# Reviewing a minibinder against a Roadblock/LAMTOR2 domain protein from *Moorena*

The target is a Roadblock/LAMTOR2 domain-containing protein from *Moorena*, and the binder is a minibinder of 69 residues. The structures are computed models, and every effect on binding reported here rests on a computed interface score, not an experiment.

Target sequence: MSKNTQDYDSIVRDLVADNDDILGAVILYKQLPITQLIGKLNKTEILKIADKIIEFHQSINRLPSLVNNEKIFMESRDTLLIVVFYPNQCLLLVKAKQTDIVGRILHAIEETSQKIQSLLDPRGAYRNSYQLLSQAKDNEIKYRKKPLSPEF

Starting design: MKIYEVEFFTRKDPDDGEEENRITFDVELDDTGVKLLGYSPEDEEEMTEEEKEEAMKLVEKFLKQILKE

The starting design met the target through two main elements. Its first strand, from Tyr4 to Thr10, ran alongside the target strand that holds Glu70 to Glu75, and Glu5, Glu7 and Phe9 formed backbone hydrogen bonds to it. Phe8 reached into a greasy patch made by the target's Phe56, Ile60, Leu66 and Ile72. The binder's first helix lay over the target helix around Ile49 to Ile60, with Leu58, Val59, Phe62 and Ile66 supplying most of the nonpolar surface. At the near end of that helix, Glu51 and Glu54 met the target loop from Leu63 to Ser65, and Met47 and Ile23 filled in beside it.

Each variant below made one change to the working design, meaning the best version so far by prediction.

## 1. F8M

Phe8 sat in the first strand, with its ring against the target's Phe56, Ile60, Leu66 and Ile72. The change put a flexible, nonpolar methionine there. For binding to the target, F8M was predicted to be neutral, and the working design stayed as it was. Met8 kept Phe56, Ile60 and Leu66 but lost Ile72, and the binder's Ile23 let go of the target's Ser65. Methionine is also nonpolar and fairly large, which probably explains why so little changed.

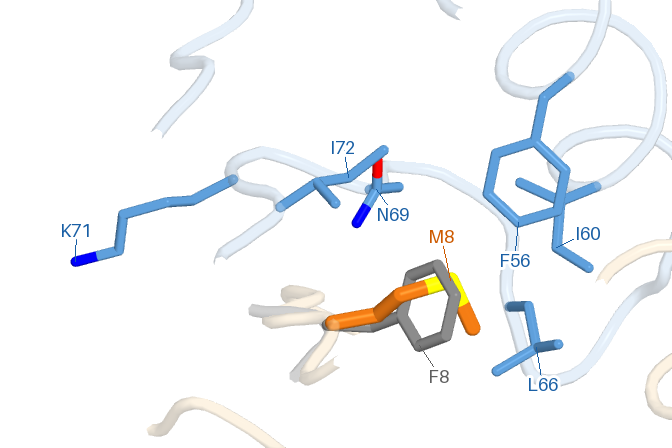
Close-up of F8M, with the old side chain in gray, the new one in orange and the target's Phe56, Ile60, Leu66, Asn69, Lys71 and Ile72 in blue. These views use one predicted model apiece and draw its polar contacts as dashes; only those that persist from model to model count as bonds in the text.

## 2. R11H

Arg11 sat in the loop just after the first strand. Its backbone hydrogen-bonded with the target's Asn68, and its side chain formed a salt bridge with the target's Glu70. Summed up in a word, the predicted effect of R11H on binding was neutral, so arginine was kept. His11 still made a backbone hydrogen bond to Asn68 and replaced the salt bridge with a hydrogen bond to Glu70. A polar partner for Glu70 therefore remained, which may be why the loss of the salt bridge cost nothing visible.

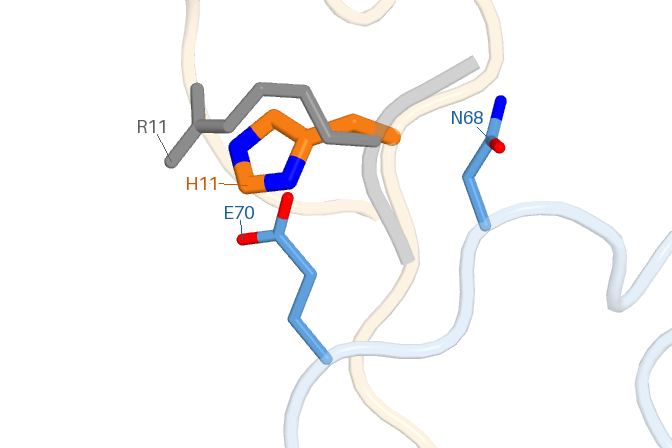
Close-up of R11H beside the target's Asn68 and Glu70.

## 3. E51V

Glu51, on the first helix, lay against the target's Pro64 and hydrogen-bonded to Ser65, both to its side chain and to its backbone. Valine can make neither bond. On a quick pass, E51V seemed binding-neutral by prediction, and the working design did not change. Val51 kept only the contact with Pro64. A nonpolar side chain suits proline, and that may have offset the lost hydrogen bonds.

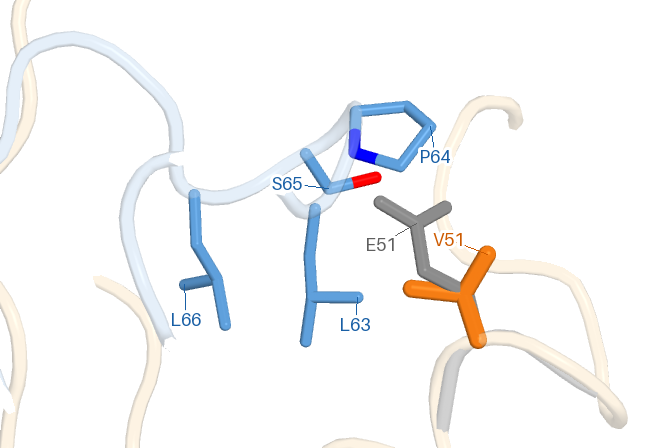
Close-up of E51V near the target's Leu63, Pro64, Ser65 and Leu66.

## 4. F8Y

This variant returned to Phe8 and its greasy surroundings: the target's Phe56, Ile60, Leu66 and Ile72. Tyrosine keeps the aromatic ring but adds a hydroxyl. For binding to the target, F8Y was predicted to be harmful, and it was dropped. Tyr8 held on to Phe56 and picked up Asn69, but lost Ile60, Leu66 and Ile72. Nearby, Val6 lost the target's Met74, Thr10 lost Asn69, and the salt bridge from Arg11 to Glu70 disappeared. The likely reason is that a polar hydroxyl fits poorly in a nonpolar pocket.

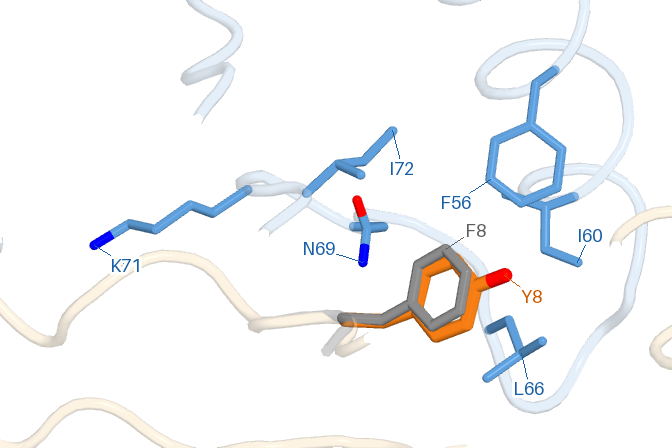
Close-up of F8Y with the target's Phe56, Ile60, Leu66, Asn69, Lys71 and Ile72.

## 5. E54I

Glu54, one helical turn or so from Glu51, touched the target only at Leu63. The change exchanged its charge for a branched, greasy side chain. Under E54I, the predicted affinity of this binder did not move, and glutamate stayed. Ile54 rested against the same Leu63. Isoleucine is the more natural partner for a leucine, but a single contact at this spot probably carries little weight.

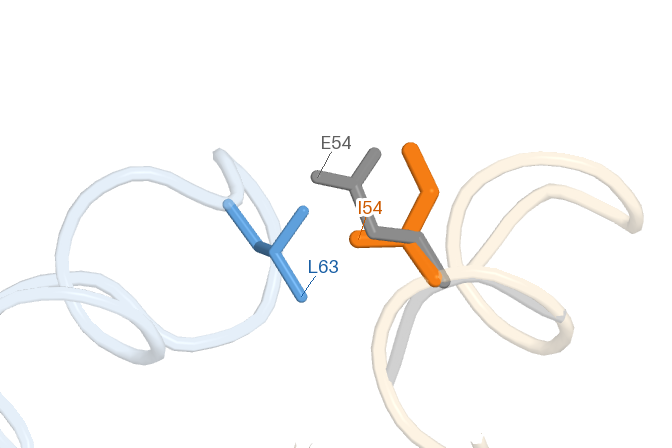
Close-up of E54I beside the target's Leu63.

## 6. E51D

Glu51 came up again, with its contact to the target's Pro64 and its hydrogen bonds to Ser65. Aspartate has the same charge on a shorter side chain. Given E51D, the binder would be expected to bind the target no differently, so the working design stood. Asp51 kept both kinds of hydrogen bond to Ser65 and touched Leu63 and Ser65 instead of Pro64. Two more distant contacts were lost, Ile23 to Ser65 and Ile66 to Ile49. Keeping the acid group probably preserved what this position does.

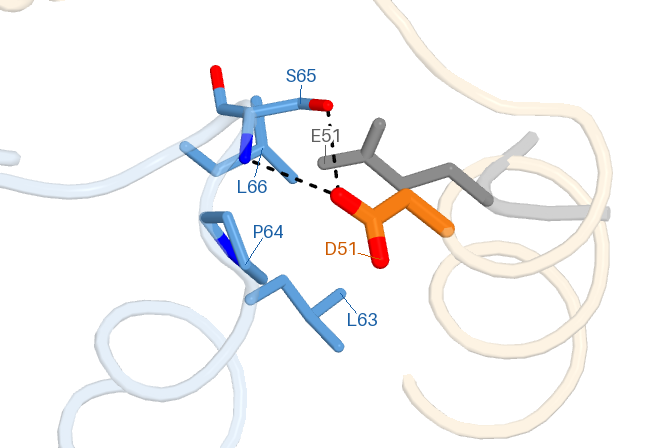
Close-up of E51D near the target's Leu63, Pro64, Ser65 and Leu66.

## 7. F62P

Phe62 sat well along the first helix, where its ring met the target's Lys52, Ile53, Phe56 and Met74. Proline is much smaller and is a poor fit inside a helix. For binding to the target, F62P was predicted to be detrimental, and phenylalanine was retained. Pro62 touched only Phe56, although the binder's Ile66 gained a contact with Met74. Losing the large aromatic surface is the likeliest cause, though strain in the helix may have contributed.

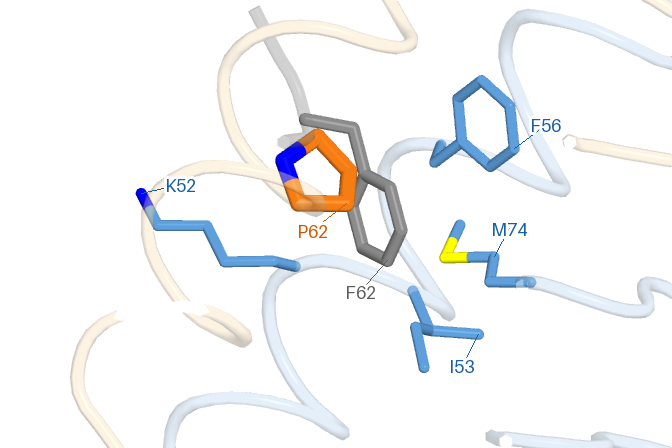
Close-up of F62P with the target's Lys52, Ile53, Phe56 and Met74.

## 8. K12T

Lys12, in the loop after the first strand, made only slight contact with the target's Ser65 and Asn68. Threonine is shorter and uncharged. In a word, the predicted effect of K12T on binding was neutral, and lysine remained. Thr12 had no lasting contact with the target, while the binder's Phe9 came to rest against the target's Phe73. Lys12 had little to lose, which fits the result.

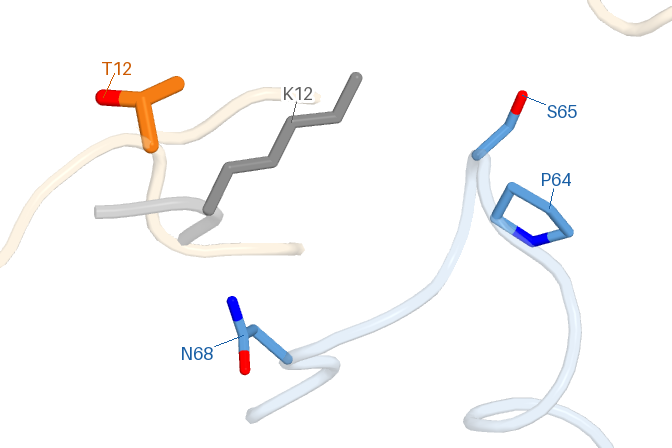
Close-up of K12T near the target's Pro64, Ser65 and Asn68.

## 9. F8L

Here Phe8 gave way to leucine, which is smaller and not aromatic but still fully nonpolar. The ring being replaced touched the target's Phe56, Ile60, Leu66 and Ile72. A quick pass on F8L suggested it was binding-neutral by prediction, and the working design was left alone. Leu8 kept Phe56, Ile60 and Ile72 and lost Leu66, while Ile23 lost Ser65 and Ile66 lost Ile49. As with methionine, staying nonpolar seems to matter more here than keeping the ring.

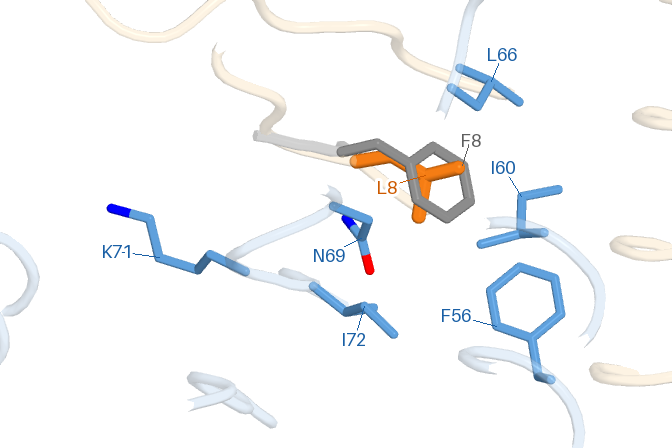
Close-up of F8L with the target's Phe56, Ile60, Leu66, Asn69, Lys71 and Ile72.

## 10. E7T

Glu7 sat mid-strand, its backbone paired by hydrogen bonding with the target's Phe73 and its side chain lying against that same residue. Threonine is smaller and carries no charge. For binding to the target, E7T was predicted to be beneficial, and it became part of the working design. The backbone pairing with Phe73 survived, though the side-chain contact did not. Phe9 now touched Phe73, and the backbone of the binder's Lys68 hydrogen-bonded to the target's Lys48. One plausible reason is that a charged group no longer sat beside an aromatic ring.

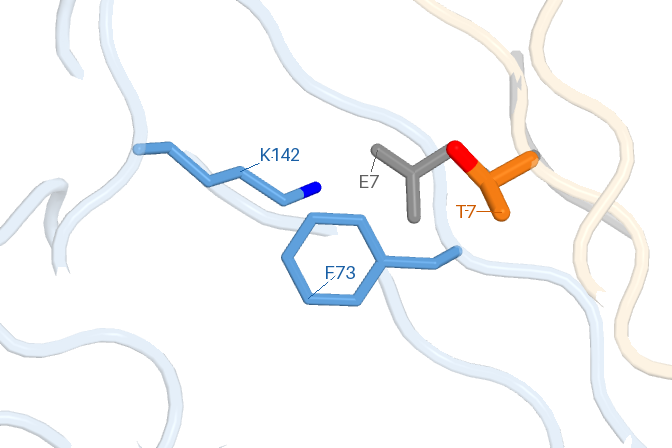
Close-up of E7T, with the old binder laid onto the new pose and the target's Phe73 and Lys142 shown.

## 11. I3D

With Thr7 in place, the next change fell at the start of the first strand. Ile3 touched the target's Leu148 and shared backbone hydrogen bonds with Ser149. Aspartate swaps a greasy side chain for an acidic one. Under I3D, the predicted affinity did not move, and isoleucine was kept. Asp3 lost those partners and made only light contact with the target's Glu75, Ser76 and Arg77, while Phe9 gained Leu106. The contacts do not clearly explain why losing the Ser149 pairing went unpunished.

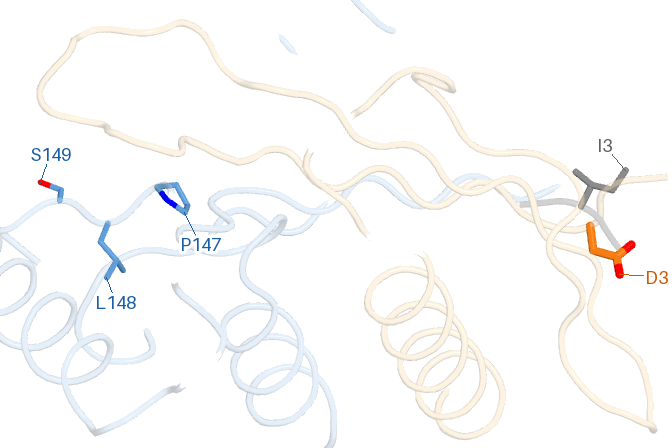
Close-up of I3D near the target's Pro147, Leu148 and Ser149.

## 12. E5R

Glu5, also in the first strand, paired through its backbone with the target's Glu75, and its own negative charge lay close to that residue's. Arginine reverses the charge and reaches further. Given E5R, the binder would be expected to bind the target better, so the change was carried forward alongside E7T. Arg5 kept the backbone pairing and spread over the target's Glu75, Ile141, Arg144 and Leu148, while Phe9 gained Leu106. Trading repulsion from Glu75 for attraction is the likely gain, even though Arg5 now sat close to the like-charged Arg144.

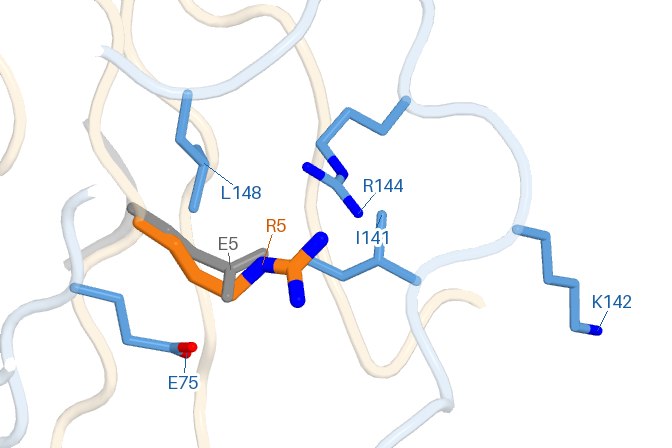
Close-up of E5R with the target's Glu75, Ile141, Lys142, Arg144 and Leu148.

## 13. I3D

The same change at position 3 was then made with Arg5 present. In this setting Ile3 touched the target's Lys146, Pro147 and Leu148 and kept its backbone hydrogen bonds with Ser149. For binding to the target, I3D was again predicted to be neutral, and Ile3 stayed. This time Asp3 held the Ser149 pairing, kept Lys146 and Leu148, and formed a salt bridge with Lys146. Arg5 also formed one with Glu75. The new charge pairing may have made up for the lost nonpolar surface.

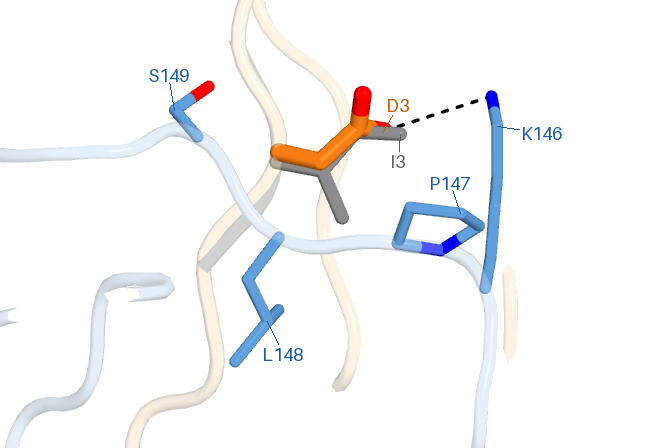
Close-up of I3D in the Arg5 background, with the target's Lys146, Pro147, Leu148 and Ser149.

## 14. V59T

Val59, on the first helix, lay against the target's Phe56. Threonine is close to valine in size but has a hydroxyl. Summed up in a word, V59T was predicted to be worse for binding, and valine was retained. Thr59 still touched Phe56, but the whole binder shifted. Ile3 lost Lys146, Leu148 and its backbone pairing with Ser149. In exchange, Met1 reached Ser76, Ile3 reached Met74, and Tyr4 paired through its backbone with Glu75. A polar group against Phe56 is a reasonable suspect, though the contacts do not show how it would cause the shift.

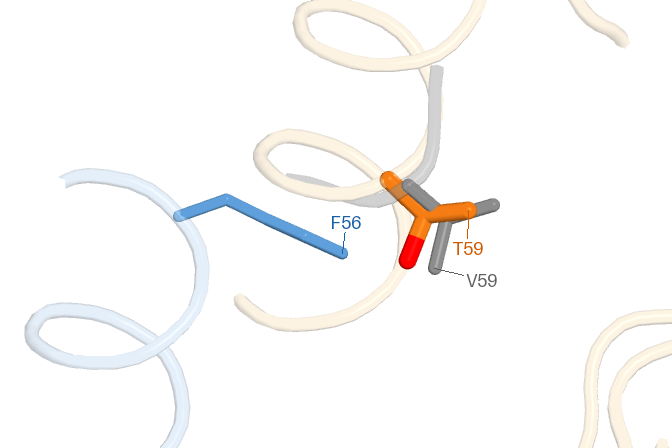
Close-up of V59T beside the target's Phe56.

## 15. F9I

Phe9 bonded through its backbone to the target's Asn69, Glu70 and Lys71, and its ring touched Lys71, Phe73 and Leu106. Isoleucine is smaller and branched. On a quick pass, F9I seemed binding-neutral by prediction, and phenylalanine stayed. Ile9 kept all the backbone bonds and the contact with Lys71, but lost Phe73 and Leu106. Elsewhere, the side chain of Arg22 hydrogen-bonded to the backbone of the target's Lys137. The intact backbone pairing may have limited the cost.

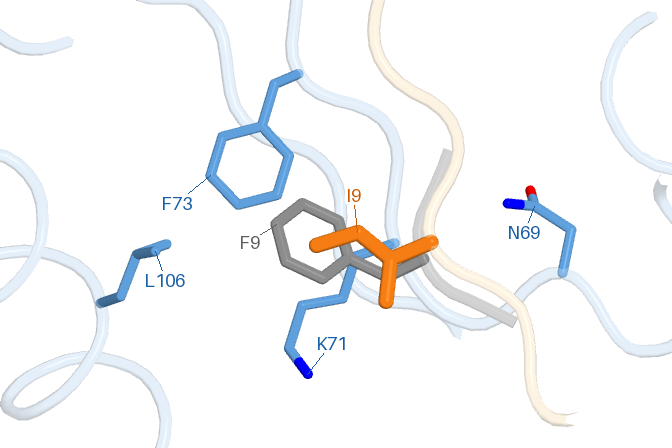
Close-up of F9I with the target's Asn69, Lys71, Phe73 and Leu106.

## 16. Y4F

Tyr4 lay against the target's Ser76, Ser149 and Phe152, and its side chain hydrogen-bonded to the backbone of Glu151. Phenylalanine removes only the hydroxyl. For binding to the target, Y4F was predicted to be inconsequential, and the working design kept tyrosine. Phe4 touched the same three residues without the bond to Glu151. The aromatic ring probably does most of the work here.

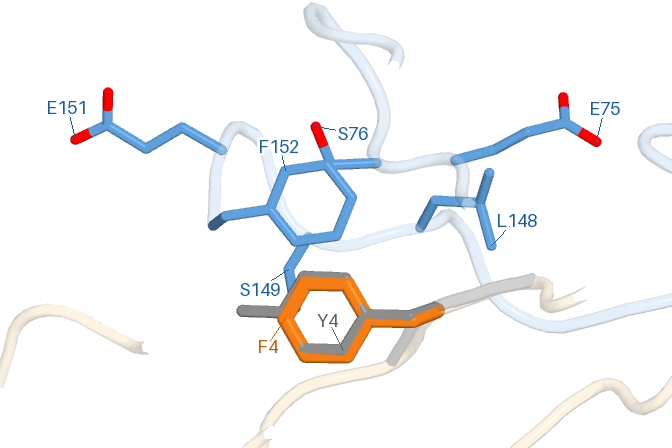
Close-up of Y4F with the target's Glu75, Ser76, Leu148, Ser149, Glu151 and Phe152.

## 17. A55S

Ala55, on the first helix, only grazed the target's Leu63 and Leu66. Serine adds a small hydroxyl. Under A55S, the predicted affinity did not move, and alanine remained. Ser55 grazed the same two leucines. Further away, Arg22 exchanged its salt bridge with the target's Asp138 for a hydrogen bond to the backbone of Ala136, and Glu51 lost Pro64. So small a change at so light a contact would not be expected to matter much.

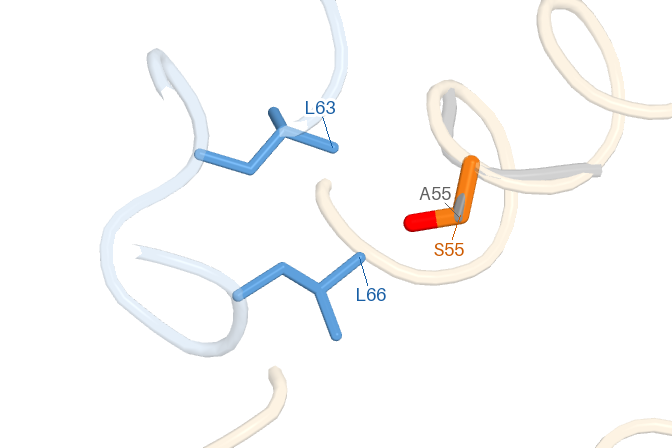
Close-up of A55S near the target's Leu63 and Leu66.

## 18. F9L

Phe9 was changed once more, this time to leucine, which is nonpolar like isoleucine but branched differently. The ring it replaced touched the target's Lys71, Phe73 and Leu106. Given F9L, the binder would be expected to bind the target worse, and the change was not kept. Leu9 held every backbone bond and kept Lys71 and Phe73, losing only Leu106. The binder shifted, however: Ile3 lost Lys146, Leu148 and its pairing with Ser149, while Thr10 gained Asn68. Ile9 had lost more direct contacts without a predicted penalty, so the shift is a likelier cause than the side chain's own contacts.

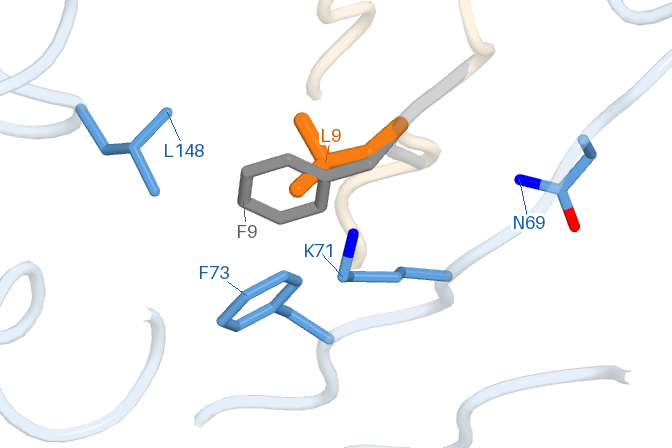
Close-up of F9L, with the old binder laid onto the new pose and the target's Asn69, Lys71, Phe73 and Leu148 shown.

## The best design and what this target wants

The best design overall was the starting design with E5R/E7T. It was predicted to bind far better than the start, and its modelled interface was a confident one.

Final design: MKIYRVTFFTRKDPDDGEEENRITFDVELDDTGVKLLGYSPEDEEEMTEEEKEEAMKLVEKFLKQILKE

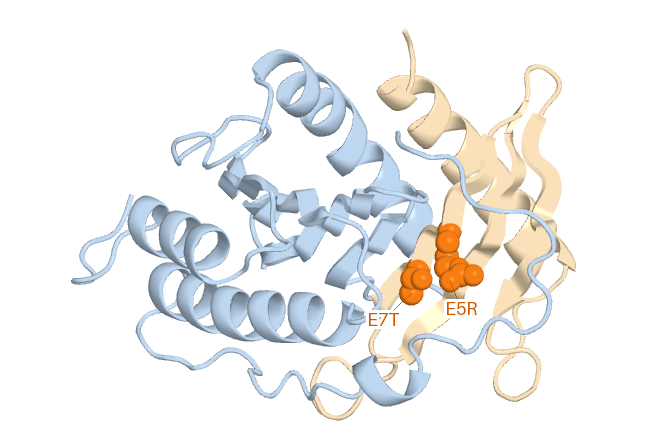
The whole final complex, with the target in pale blue, the binder in pale orange, and the side chains that differ from the start, Arg5 and Thr7, as orange spheres.

The predictions favor a binder strand paired with the target's Glu70 to Glu75 strand and a greasy helix set against the target's Phe56. Position 8 wants a nonpolar side chain: phenylalanine, methionine and leucine were all predicted to serve alike, while tyrosine was not. On the helix, position 59 favored valine over threonine, and position 62 favored phenylalanine over proline. That last comparison cannot separate the loss of the ring from the damage proline may do to a helix.

Along the strand, charge deserves attention. Next to the target's Glu75, position 5 favored arginine over glutamate. Beside Phe73, position 7 favored small, uncharged threonine over glutamate, though no other residue was tried there. Arginine at position 5 was tested only with Thr7 already present, so its value without that partner is unknown.

Position 9 calls for care. Phenylalanine and isoleucine were predicted to be equivalent and leucine worse, so being nonpolar is not enough by itself. Position 4 accepted either tyrosine or phenylalanine, which points to the ring rather than the hydroxyl.

Other positions were forgiving in the single changes tried. Position 3 took isoleucine or aspartate, position 11 arginine or histidine, position 51 glutamate, aspartate or valine, and position 54 glutamate or isoleucine. Positions 12 and 55 touched the target only lightly and gave no predicted gain or loss.

For the next design, the predictions favor keeping polar groups away from the target's Phe56, Ile60, Leu66 and Ile72, avoiding proline in the helix, and not placing acidic side chains beside Glu75. They also favor checking that the start of the strand still pairs with Ser149, since both variants that shifted the binder and lost that pairing were predicted to be worse. That is a warning sign rather than a rule, because the first I3D variant lost the same pairing at no predicted cost.